A tryptophan lies on a strand at the site studied here, in company with a helix rich in aromatic side chains and a loop rich in acidic ones. The target is an SRPBCC domain-containing protein from Ilumatobacter sp., possibly just one domain of it, and the binder is an antibody Fv.

The target sequence is MSAAGRAVSPVDVTTVVELTVEIDAPPAAVYDLWTTADGLCAWWGVAASVDVRVGGSIEVDIDGEHVMIGEFLELDPPHRLAMTFGWRDGELPPGASTVEVTFDPRAGGGTTVTLRHAGLPVDFVDSHVRGWAHFLGEPFHRAGSA

The starting binder is VH: QVQLVQSGAEVKKPGSSVKVSCKASGGSINNFAISWVRQAPGQGLEWMGWIIPLYGVTNYAQKFQGRVIITADESSNTAYMELNSLKSEDTAVYYCAKRNIGKPETEEEEEERYRGIWGQGTMVTVSS VL: DIVLTQTPLSLPVSLGDQASISCRSSQSLGDYFGFSEFHWYLQKPGQSPKLLIYKVSNRLSGVPDRFSGSGSGTDFTLKISRVEAEDLGVYFCSQIGLGFLTTFGAGTKLELK

All structures and effects on binding described here, however plausible, are computed and not measured. HC and LC denote the binder's heavy and light chains, each numbered sequentially and not by an antibody convention.

At the start, CDR-L1 faces the aromatic part of the site: LC F33 lies against target W87 and the helix, and LC F35 against target H66 and W87. From CDR-H3, HC R99 and HC R113 form salt bridges with target E65 in the acidic loop. From CDR-H2, HC Y55 and HC V57 rest on target V46.

In this binder, LC G30N/G99L is predicted to boost binding. LC G30 only grazes target S127, whereas the asparagine makes a hydrogen bond involving the backbone with target R130. In CDR-L3, LC G99 has no steady contact, while the leucine lies against target F135 and makes a backbone hydrogen bond to target D63. Nearby, LC Y32 replaces LC D31 in packing against target R130. A polar group beside an arginine and a hydrocarbon beside a phenylalanine are both sensible matches, though we cannot divide the credit. Both changes are kept.

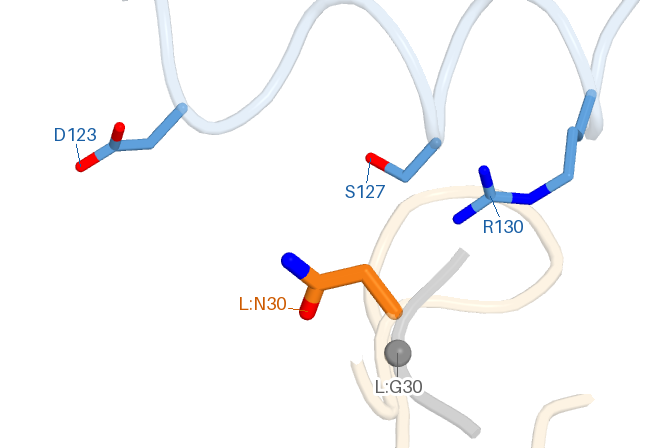
LC G30N near target D123, S127 and R130, with the old side chain in gray, the new one in orange and target residues in blue. Dashes in these pictures mark polar contacts in a single prediction; the description keeps to bonds found in a majority of the models.

Predicted engagement of the target by the LC I96T variant intensifies relative to the best design so far. Neither isoleucine nor the smaller, more polar threonine holds a steady contact with the target from this CDR-L3 position, so the contacts do not explain the gain. The threonine is carried forward.

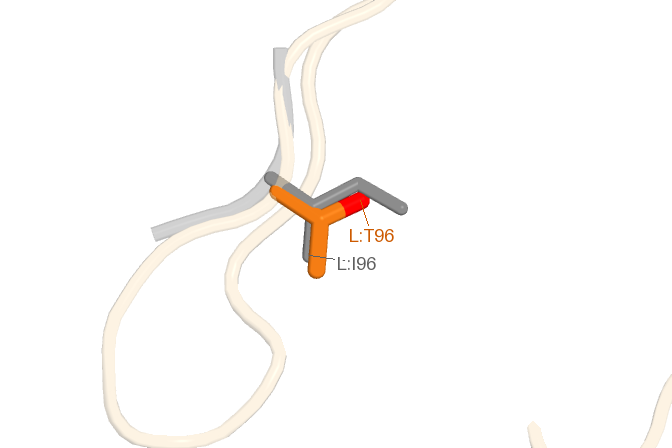
LC I96T, with no target residue close enough to draw.

For HC K103E with LC Y32L/F100G/L101I, the computed verdict is beneficial. HC K103 by now lies against target R88, one positive charge beside another. Glutamate turns that into a salt bridge, although it also brings a like charge near target D89. LC L32 keeps the tyrosine's contacts with target R130, G131 and H134, so these need no ring. LC F100G gives up a contact with target E65, and LC position 101 has no steady contact before or after.

Around these changes, HC W50 and LC L98 settle against target D63, and LC L99 reaches target H134. The charge reversal and the closer fit may both help, but no single change is isolated. All four stay.

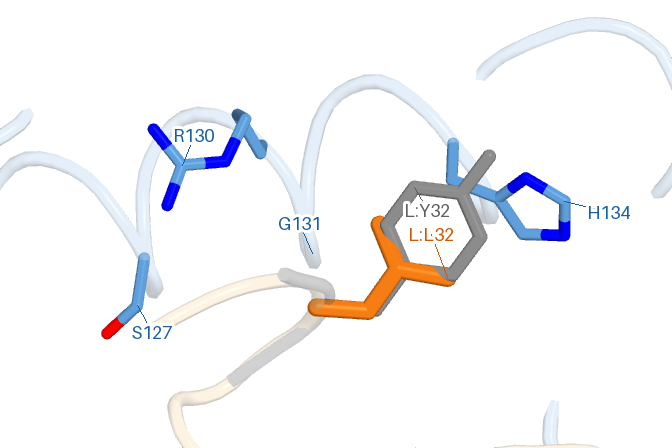
LC Y32L beside target S127, R130, G131 and H134.

In this binder, LC F33V is predicted to reduce binding sharply. The phenylalanine nestles among target W87, H128, G131, W132 and F135, and its backbone hydrogen bonds to that of target S127. With valine, no reliable bound arrangement emerges. Valine is hydrophobic too, but probably lacks the reach and flat face to fill this aromatic pocket. LC F33 remains.

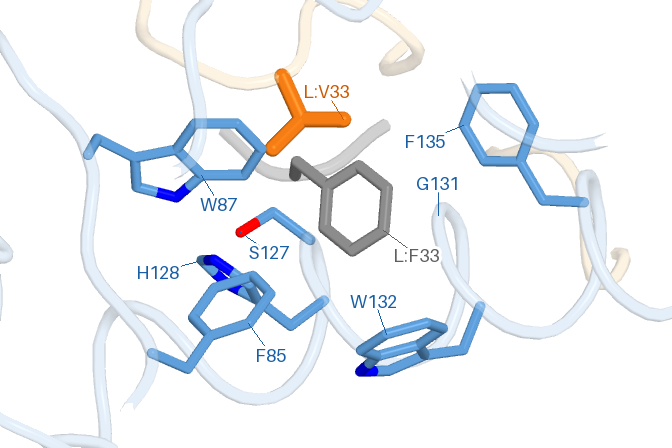
LC F33V with target F85, W87, S127, H128, G131, W132 and F135.

Modelled engagement by the variant combining HC I52F/R113D with LC G34R/F35L wanes severely. Beforehand, HC I52 rests on target D63, HC R113 pairs with target E65, LC G34 brushes target S127, and LC F35 covers target H66 and W87. Afterwards the binder cannot be placed with confidence. An aspartate facing a glutamate is one suspect, but so are the lost ring and the added bulk at the other two positions. None of these changes is kept.

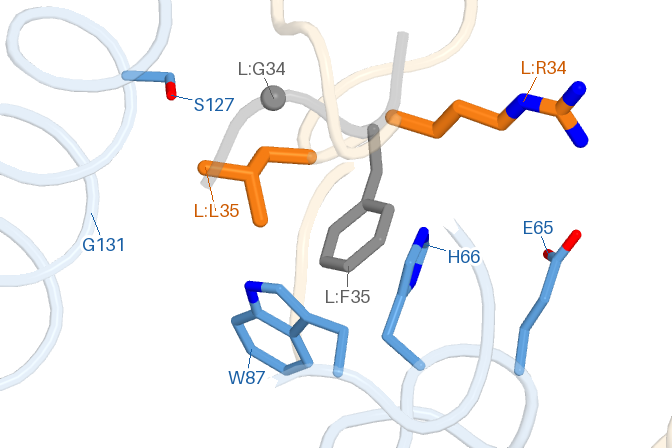
LC G34R/F35L with target E65, H66, W87, S127 and G131.

The computed verdict on HC P104V is beneficial. Neither residue contacts the target steadily, yet contacts shift elsewhere. HC I101 now lies against target G64, HC R99 gains packing with target E65, and HC Y55 with target A47. LC E37 is no longer close to the like charge of target E65, while HC E103 loses both its salt bridge to target R88 and its closeness to target D89. Proline restricts the backbone, so removing it may let CDR-H3 settle better along the acidic loop. This becomes the best design so far.

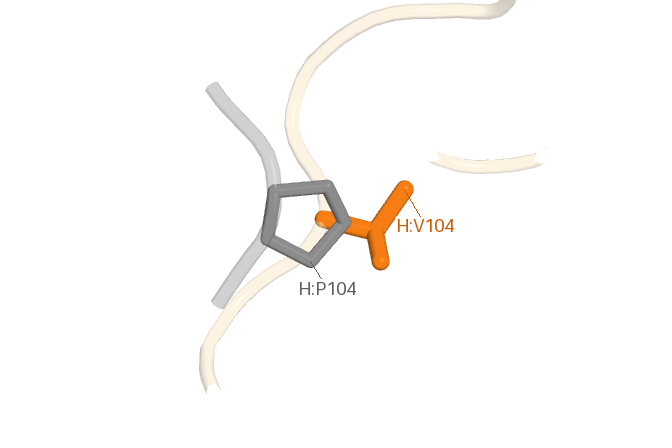
HC P104V, with no target residue near enough to be shown.

In this binder, LC F35K is expected to reduce binding greatly. The phenylalanine lies against the rings of target H66 and W87, and the lysine variant has no dependable pose. A flexible, charged chain is presumably a poor substitute for a broad nonpolar face, even with acidic target residues nearby. The change is dropped.

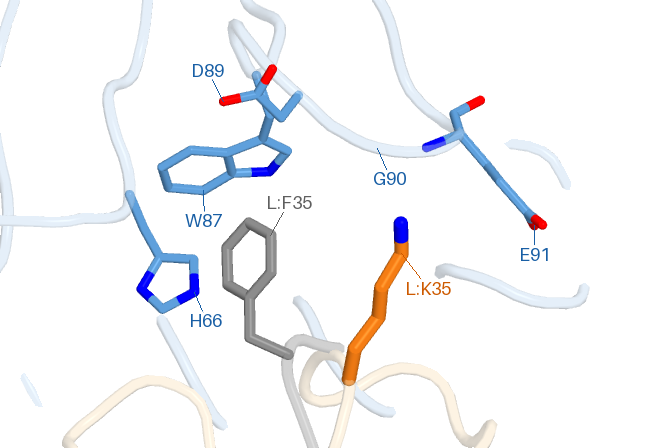
LC F35K overlaid on the earlier design's pose, with target H66, W87, D89, G90 and E91.

Predicted engagement by the LC F35S variant wanes steeply. Again the packing against target H66 and W87 gives way to an uncertain placement. Serine is small and neutral, so the lysine's charge cannot be the whole story at this position. The likelier common cause is loss of the ring, and LC F35 stays.

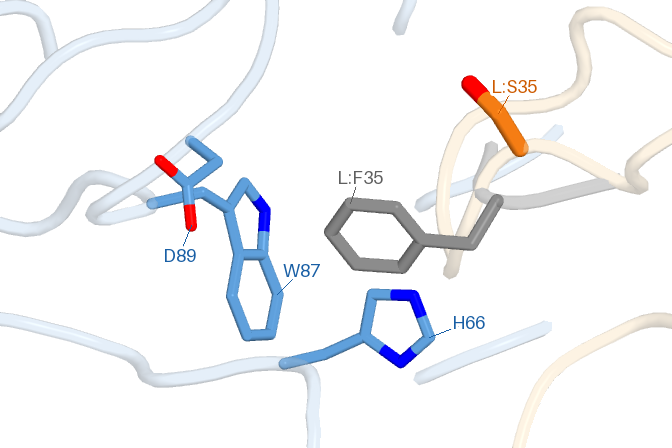
LC F35S overlaid on the earlier design's pose, with target H66, W87 and D89.

For LC F33M, the computed verdict is strongly detrimental. Of the phenylalanine's partners, methionine keeps only target H128, and the binder shifts. LC N30 loses a hydrogen bond to target R130, while HC R99 and LC L98 lose their packing against target E65 and D63, respectively. Length and hydrophobicity are apparently not enough, and the ring seems to hold distant contacts in register. The methionine is set aside.

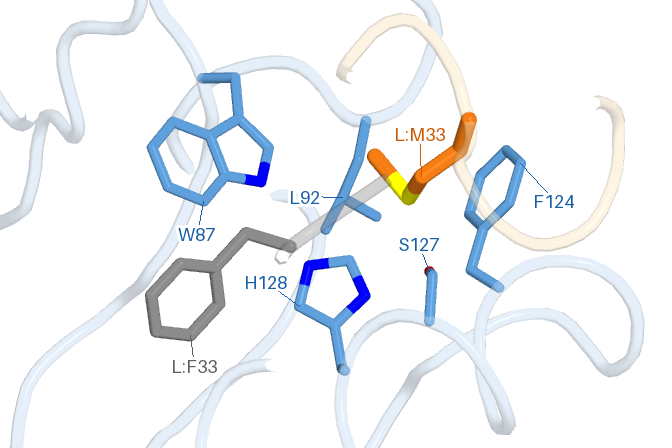
LC F33M, with the old binder overlaid on the new pose, near target W87, L92, F124, S127 and H128.

In this binder, LC N30G/L99Y is predicted to reduce binding substantially. Returning to glycine removes the hydrogen bonds to target R130 and leaves only a glancing touch on target S127. The tyrosine keeps the backbone bond to target D63 and the contact with target F135, but trades packing on target H134 for packing on D63.

Elsewhere, HC W50 and HC I52 come away from target D63, HC G102 loses its backbone bond to target G64, and HC R113 nears the like charge of target R88. A hydrogen bond from HC Y55 to target D61 and a contact between LC F35 and target I62 do not compensate. The larger ring may crowd the heavy chain off the loop, but either change could be responsible. Neither is kept.

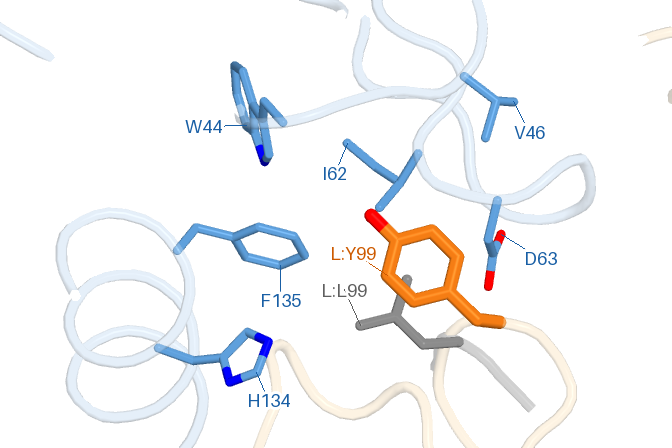
LC L99Y with target W44, V46, I62, D63, H134 and F135.

Modelled engagement by the HC G102A variant wanes. The glycine makes a backbone-to-backbone hydrogen bond with target G64, and alanine has no steady contact at all. Alanine has the same backbone groups, so its methyl probably obstructs the close approach or disfavors the required loop shape. The glycine remains.

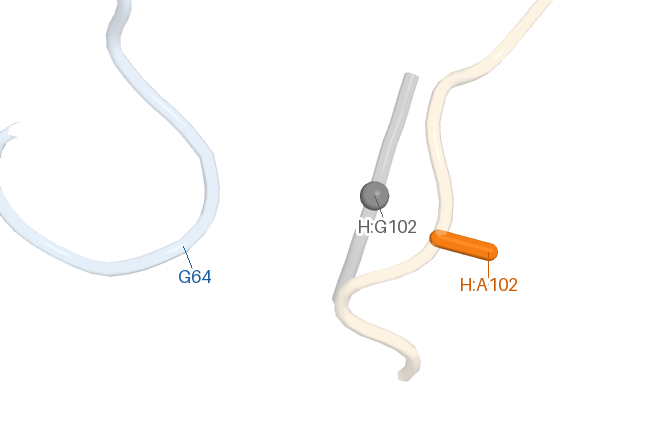
HC G102A beside target G64.

The computed verdict on LC F33R is heavily detrimental. The phenylalanine's contacts with target W87 and the helix give way to no trustworthy pose. Arginine is large and has a flat tip, but it would bring a charge into a mostly nonpolar pocket. Together with valine and methionine, it suggests that the aromatic ring itself matters. LC F33 is retained.

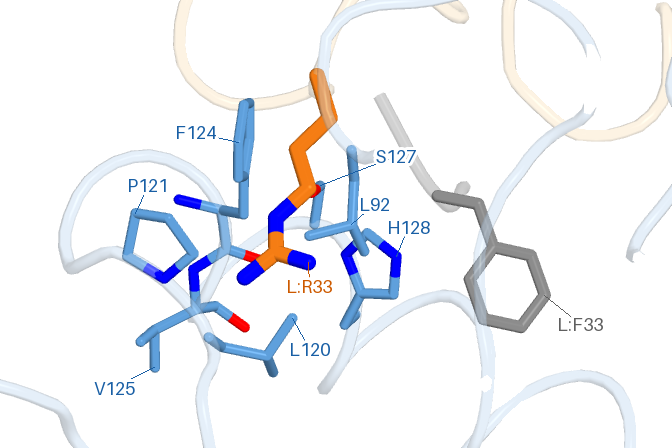
LC F33R overlaid on the earlier design's pose, with target L92, L120, P121, F124, V125, S127 and H128.

In this binder, HC R99F is predicted to reduce binding drastically. The arginine both lies against target E65 and forms a salt bridge with it, and with phenylalanine the complex is no longer confidently modelled. A ring offers a carboxylate no counter-charge, and HC R113 alone appears unable to make up for that. The arginine stays.

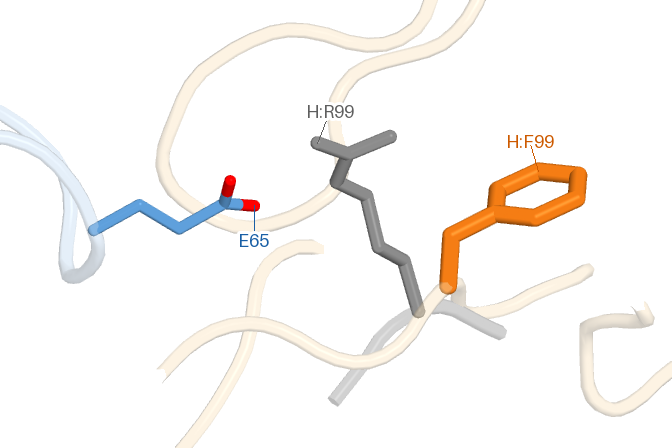
HC R99F overlaid on the earlier design's pose, beside target E65.

Predicted engagement by the variant pairing HC E103L with LC L98F wanes markedly. HC E103 rests against target R88, and LC L98 fits among target I62, D63, H66 and F135. With both replaced, no convincing pose is found. A rigid ring may be too large for the leucine's niche, or the glutamate may be needed beside the arginine; this design cannot separate the two. Both changes are discarded.

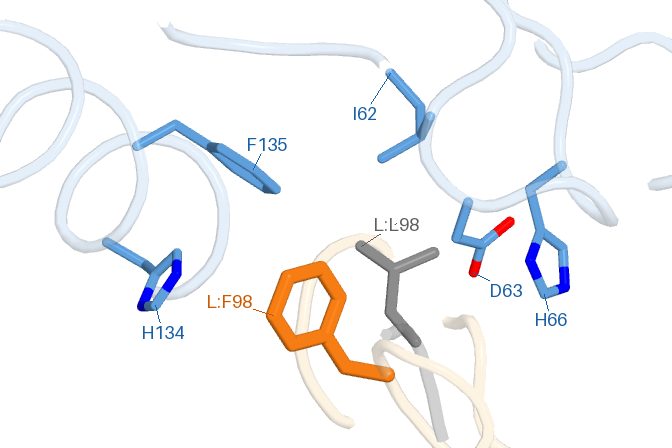
LC L98F with target I62, D63, H66, H134 and F135.

The best design overall is therefore the one reached with HC P104V, carrying HC K103E/P104V and LC G30N/Y32L/I96T/G99L/F100G/L101I. It is predicted to bind far better than the start, and its interface is modelled with confidence.

Its sequence is VH: QVQLVQSGAEVKKPGSSVKVSCKASGGSINNFAISWVRQAPGQGLEWMGWIIPLYGVTNYAQKFQGRVIITADESSNTAYMELNSLKSEDTAVYYCAKRNIGEVETEEEEEERYRGIWGQGTMVTVSS VL: DIVLTQTPLSLPVSLGDQASISCRSSQSLNDLFGFSEFHWYLQKPGQSPKLLIYKVSNRLSGVPDRFSGSGSGTDFTLKISRVEAEDLGVYFCSQTGLLGITTFGAGTKLELK

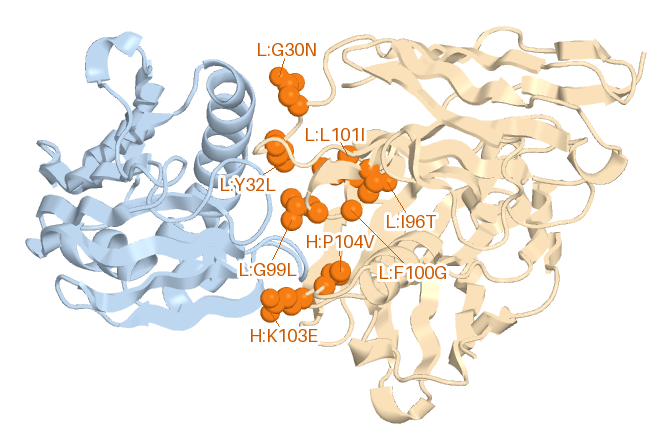
The whole final complex, with the target in pale blue, the binder in pale orange and side chains that differ from the start as orange spheres.

What does this target want from a binder? The predictions favor phenylalanine at LC 33, in the pocket between target W87 and the helix, and another at LC 35, against target H66 and W87. Along the acidic loop they favor arginine at HC 99, paired with target E65, and glycine at HC 102, backbone to backbone with target G64. Away from direct contact, they prefer threonine to isoleucine at LC 96 and valine to proline at HC 104.

With less certainty, because these positions change only in combination, they favor asparagine at LC 30 for target R130, leucines at LC 32, 98 and 99 against the helix and loop, glutamate at HC 103 beside target R88, and a second arginine for target E65 at HC 113. They disfavor non-aromatic replacements for either CDR-L1 phenylalanine, loss of positive charge facing target E65, even a methyl group at HC 102 and, more tentatively, larger rings in place of the CDR-L3 leucines.